# Fitting a nanobody to the strands and loops of a DUF6504 protein

A patch of beta strands and loops poses an awkward chemical problem when many of its side chains are small. A binder must bury enough nonpolar surface to hold on, while finding a partner for each polar group it takes away from water. Our patch belongs to a DUF6504 domain-containing protein from unclassified Bacillota. All structures and binding effects described here are computed, not measured.

Target sequence: MSKRIGAHVRVIEAQSGAPAQFYWSNRWNRVAGIVDSWRESGEWWDGEEEKSYYLVSLASGGCYELCREAPGQWVLSRVLD

Starting nanobody: QVQLVESGGGLVQPGGSLRLSCAASGSNFRLAIMGWYRQAPGKQRELVAHINARGKTDYADSVKGRFTISRDNAKNTVYLQMNSLKPEDTAVYYCNEAELEWDSSSNDYELVPKSWGQGTQVTVSS

Numbering is sequential along each chain, with no antibody scheme. The starting nanobody has no reliable modelled pose. Each trial is made on the working design, the best so far, and judged against it.

## CDR3 and CDR2

Predicted affinity after D108Q/Y109I stands below that of the starting design. These substitutions remove a charge and an aromatic ring from CDR3, but neither design docks convincingly, so contacts cannot explain the difference.

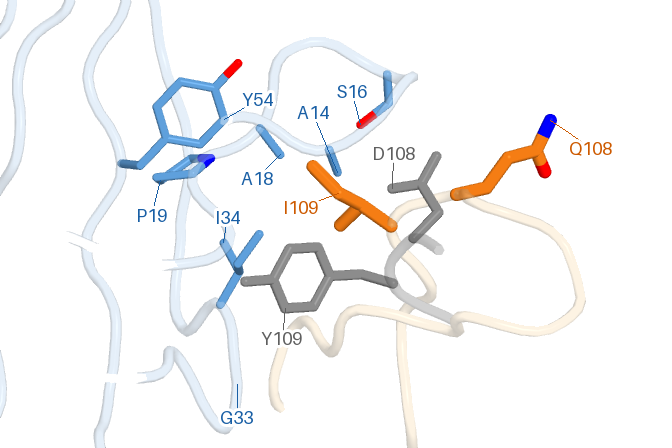
D108Q/Y109I near target Ala14, Ser16, Pro19 and Ile34, with old side chains gray, new ones orange and the target blue. Dashes in these pictures mark polar contacts in a single prediction; a bond that most other predictions lack is treated as absent in the text.

The N52G/K56S change helps predicted binding greatly, and a defined pose appears. In CDR2, Ser56 hydrogen-bonds to target Asp36 and to the backbone of target Ser37, while Gly52 just grazes target Val35 and Asp36. Smaller residues plausibly let the loop approach this strand, though the credit belongs to the pair. This becomes the working design.

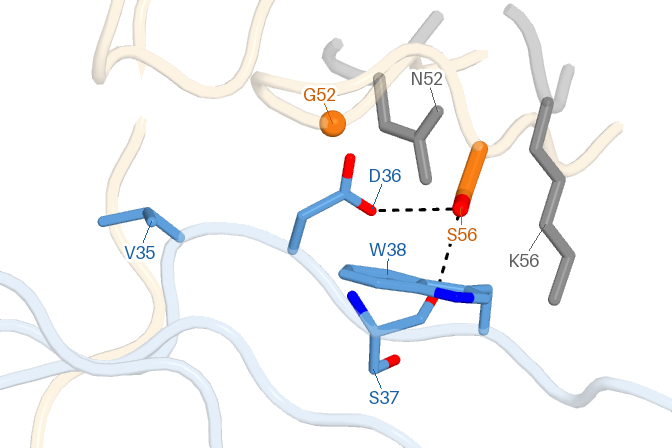
N52G/K56S beside target Val35, Asp36, Ser37 and Trp38.

The modelled affinity of the Y109W variant comes out behind. Binder Tyr109 packs against target Ala14, Ala18, Pro19, Val31 and Ile34, and hydrogen-bonds to the Pro19 backbone. Tryptophan keeps that bond but trades packing on Ala14, Ala18 and Pro19 for Ala32 and Gly33. Binder Leu100 also loses its backbone hydrogen bond with target Ile34, suggesting that the larger ring unseats CDR3.

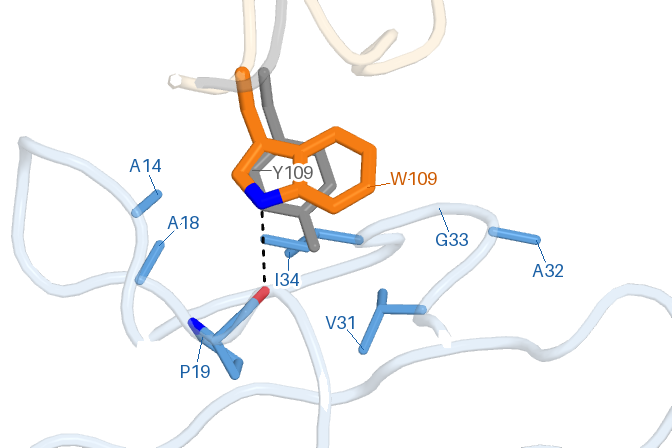
Y109W among target Ala14, Ala18, Pro19, Val31 and Ile34.

Next comes L100Y/W102Y, in CDR3, and computed binding improves. Tyr100 retains leucine's packing and backbone bond with target Ile34. Tyr102 rests on target Ala20, where tryptophan also reached Ala14, and binder Asn107 now packs on Ala14. An unfavorable approach between binder Arg54 and target Arg78 disappears too. The gain may reflect this general resettling, and both tyrosines are carried forward.

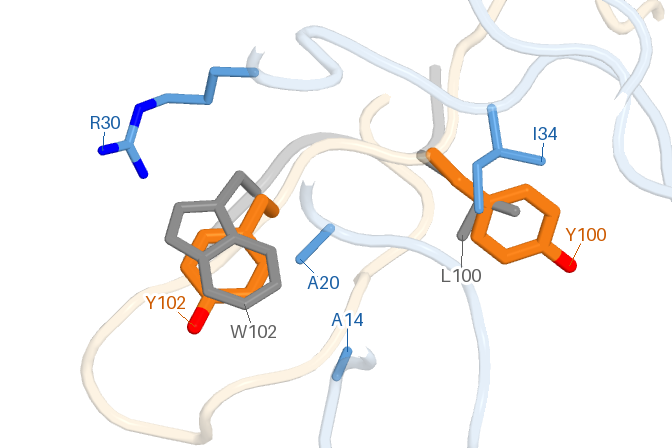
L100Y/W102Y with target Ala14, Ala20 and Ile34.

For this binder, E101M/Y109T is predicted to hinder binding severely, and no dependable pose remains. Binder Glu101 only brushed target Ala32, whereas Tyr109 tied several nonpolar target residues together. Threonine is too short to span them, making it the likelier culprit, although the two substitutions are not separated.

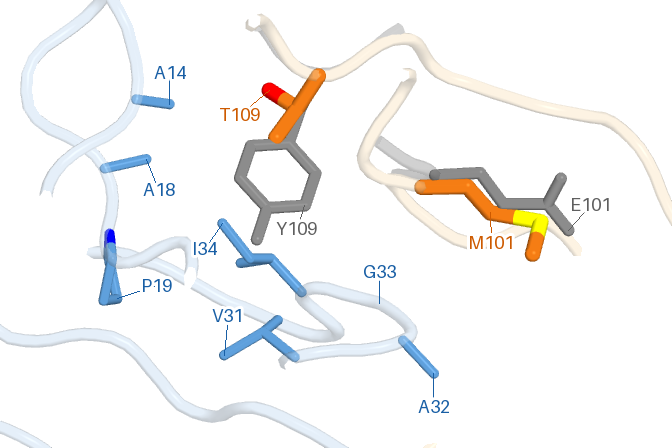
E101M/Y109T near target Ala14, Pro19, Val31, Ala32 and Ile34.

## Around target Val35 and Asp36

Expected affinity after G52D stands far below that of the working design, and the complex loses its defined pose. Binder Gly52 lies just against target Val35 and Asp36. Aspartate adds both bulk and a negative charge beside the target's own carboxylate, so crowding and repulsion are both plausible.

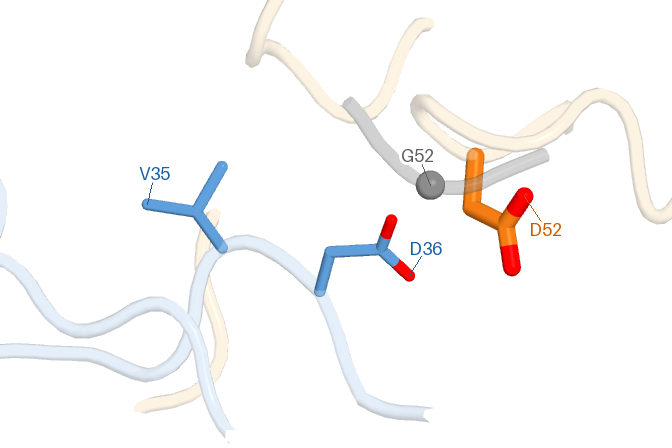
G52D next to target Val35 and Asp36.

The S56I/N107G change hurts computed binding badly, again leaving no reliable pose. Isoleucine lacks the hydroxyl that binder Ser56 offers to target Asp36 and Ser37. In CDR3, glycine removes the side chain that Asn107 laid on target Ala14, and may loosen its backbone pairing with target Gln15. Either loss could matter.

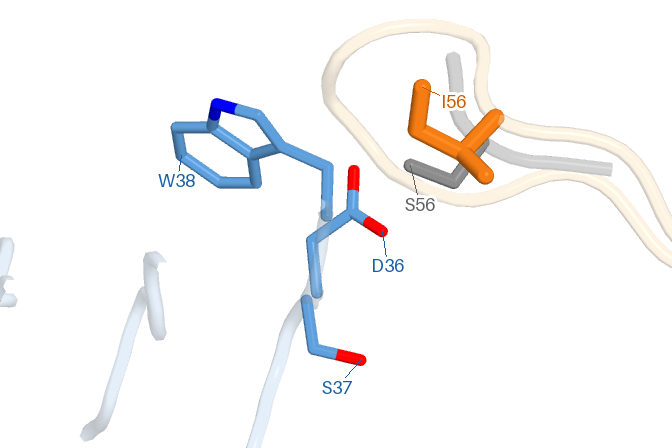
S56I beside target Asp36, Ser37 and Trp38.

Set against the working design, the A53L variant comes out behind in predicted affinity. Both residues make backbone hydrogen bonds with target Val35 and Asp36, but alanine packs on Val35, while leucine reaches to target Leu55 instead. Binder Arg54 stops packing on Asp36 and nears target Arg78, and binder Ser56 loses its backbone bond to Asp36. The larger side chain seems to shift its CDR2 neighbors.

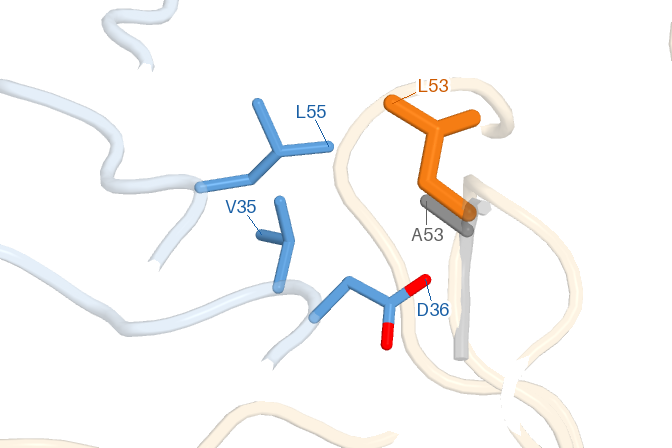
A53L with target Val35, Asp36 and Leu55.

## The strand through target Gly33

With G52N/E99F, modelled binding worsens. Binder Asn52 gains a hydrogen bond to target Asp36, and binder Arg54 a salt bridge with it. However, binder Ile33 and Ala53 stop packing on target Val35, and Ala53 loses its backbone bond there. In CDR3, Phe99 finds no steady contact where glutamate skimmed target Ala32 through Val35 and Ser57. The new polar contacts apparently do not repay the lost hold on Val35.

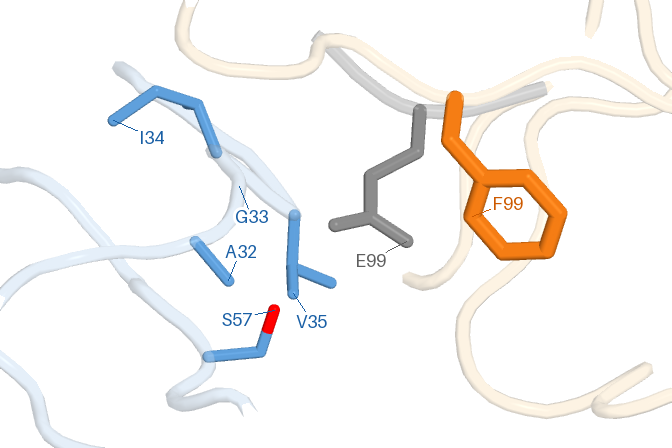
E99F near target Ala32, Gly33, Ile34, Val35 and Ser57.

E99V, on its own, is predicted to help binding. The glancing contacts of binder Glu99 give way to valine packing on target Gly33. Glycine leaves the strand's surface open, and a compact nonpolar group can probably cover it without the cost of stripping water from a carboxylate. Val99 joins the working design.

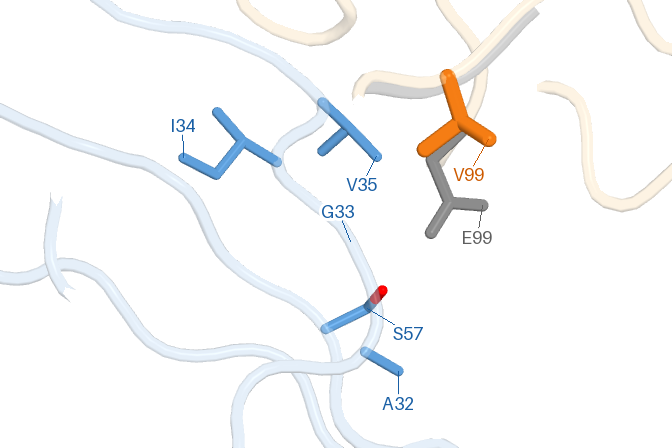
E99V against target Gly33 and its neighbors Ala32, Ile34 and Val35.

Computed affinity after V99Y/S106N falls far below that of the working design. Binder Tyr99 packs on target Val35 instead of Gly33, while Asn106, like the serine before it, scarcely reaches target Gln15. Suspicion falls on the ring being too large for the spot over Gly33, though neither aromatic at position 99 is tested alone.

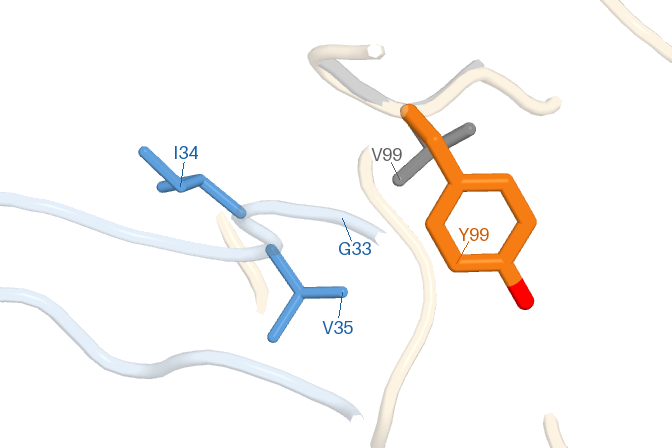
V99Y alongside target Gly33, Ile34 and Val35.

The G52H/E101R change is expected to hurt binding substantially. Binder His52 packs on target Asp36, and binder Arg30 gains a hydrogen bond to the backbone of target Asp81. But binder Ala53 again loses its packing and backbone bond with target Val35, and binder Arg54 loses its salt bridge with target Glu65. Arg101 stays as peripheral to target Ala32 as glutamate was. The echo of the Asn52 variant suggests that a side chain at 52 pries CDR2 off Val35.

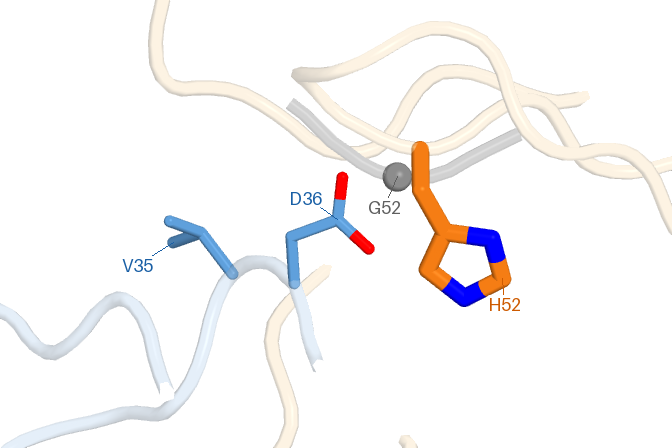
G52H beside target Val35 and Asp36.

## Target Ser37 and the Ala14 to Pro19 region

The S56L variant comes out far behind in modelled affinity. Leucine packs on target Trp38 but forfeits the hydrogen bonds of binder Ser56 to target Asp36 and Ser37, and binder Arg54 no longer packs on Asp36. This single substitution shows that position 56 matters, most likely because nonpolar contact cannot replace those bonds.

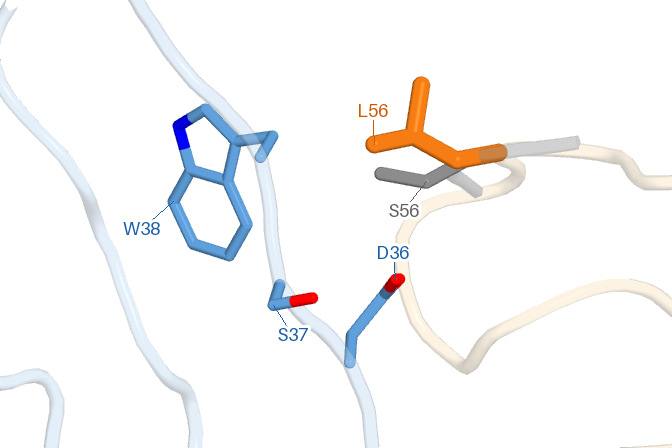
S56L with target Asp36, Ser37 and Trp38.

With N107L/Y109W, predicted binding worsens sharply. Binder Leu107 keeps the backbone bond with target Gln15 but loses asparagine's packing on target Ala14. Trp109 again favors target Ala32 and Gly33 over Ala14 and Ala18. Both positions thus let go of Ala14, which may explain a larger drop than tryptophan caused alone in an earlier design.

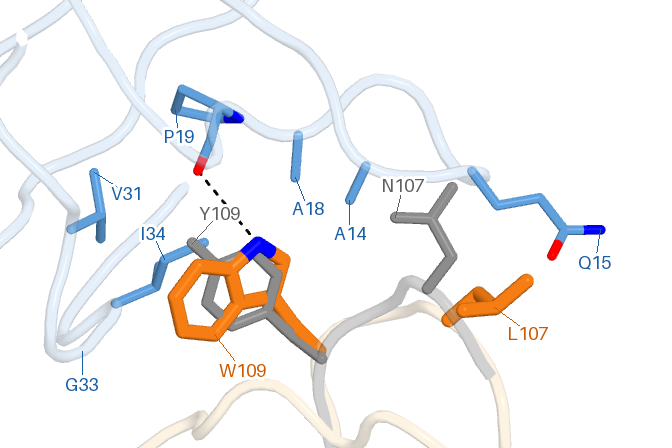
N107L/Y109W near target Ala14, Gln15, Ala18, Pro19 and Val31.

For this binder, Y100N/Y109R is computed to hinder binding severely, leaving no trustworthy pose. Binder Tyr100 and Tyr109 both packed on target Ile34, and Tyr109 also on Ala14, Ala18 and Val31. An amide and a charged guanidinium are presumably poor covers for so nonpolar a surface, though their shares of the damage are unknown.

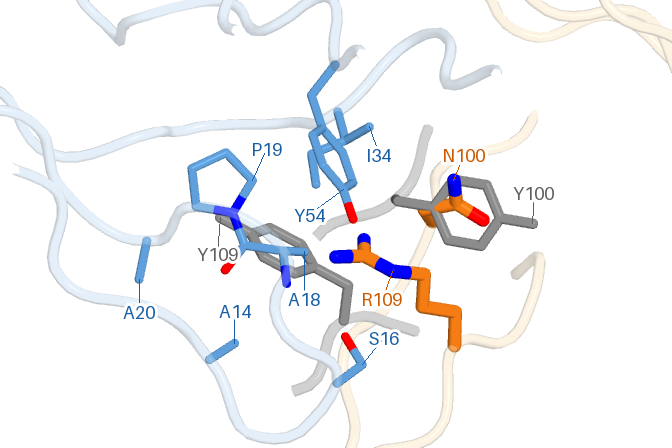
Y100N/Y109R laid onto the working design's pose, near target Ala14, Ala18, Pro19 and Ile34.

Predicted affinity after S56K/N107D stands below that of the working design. Binder Asp107 keeps asparagine's contacts with target Ala14 and Gln15, adding packing and another hydrogen bond at Gln15. Binder Lys56 only grazes target Asp36 and Ser37, despite a charge that might seem ideal for aspartate. Losing serine's hydrogen bonds probably outweighs whatever Asp107 contributes.

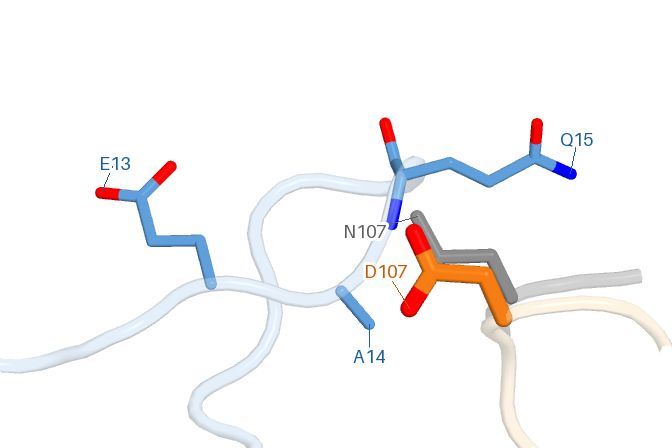
N107D beside target Glu13, Ala14 and Gln15.

## The whole interface

The best design overall carries N52G/K56S/E99V/L100Y/W102Y. It has a confidently modelled interface and is predicted to bind far better than the start.

Final nanobody: QVQLVESGGGLVQPGGSLRLSCAASGSNFRLAIMGWYRQAPGKQRELVAHIGARGSTDYADSVKGRFTISRDNAKNTVYLQMNSLKPEDTAVYYCNEAVYEYDSSSNDYELVPKSWGQGTQVTVSS

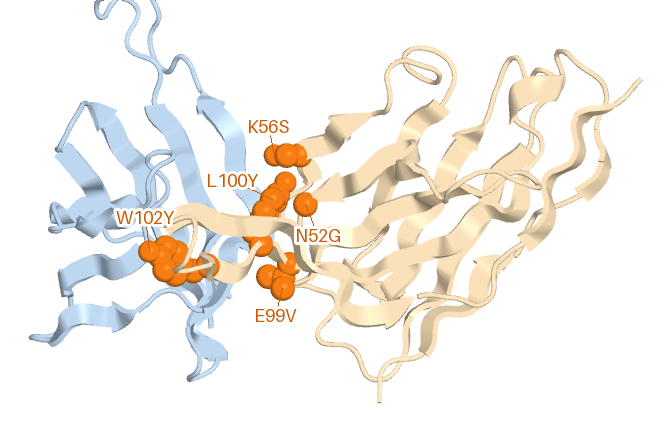
The final complex, with the target pale blue, the binder pale orange and side chains that differ from the start as orange spheres.

The predictions favor a binder that reads the backbone of the target's Ile34 to Ser37 stretch. Binder Tyr100 pairs with Ile34 and Ala53 with Val35, while the backbone of binder residues 53 to 56 surrounds Asp36. This arrangement prefers small residues in CDR2: glycine at 52, alanine at 53 and a short hydrogen-bonding serine at 56. Binder Arg54 adds packing on target Asp36, Trp38 and Leu55 and a salt bridge with Glu65. From CDR1, Leu31 and Ile33 cover target Cys63 and Val35.

In CDR3, the models favor a compact nonpolar valine at 99 over target Gly33, and tyrosine at 109 to span target Ala14, Ala18, Val31 and Ile34 while bonding to the Pro19 backbone. Tyrosines at 100 and 102, supported only as a pair, cover target Ile34, Ala14 and Ala20. Binder Asn107 and Asp108 supply hydrogen bonds at target Gln15 and Ser16.

The clearest things to avoid are aspartate at 52, leucine at 53 or 56, and tryptophan at 109. Paired substitutions also argue, less firmly, against other side chains at 52, aromatics at 99 and any other departure from Tyr109. Added contacts tend to leave predicted binding worse when they cost the hold on Val35, Asp36 or Ala14.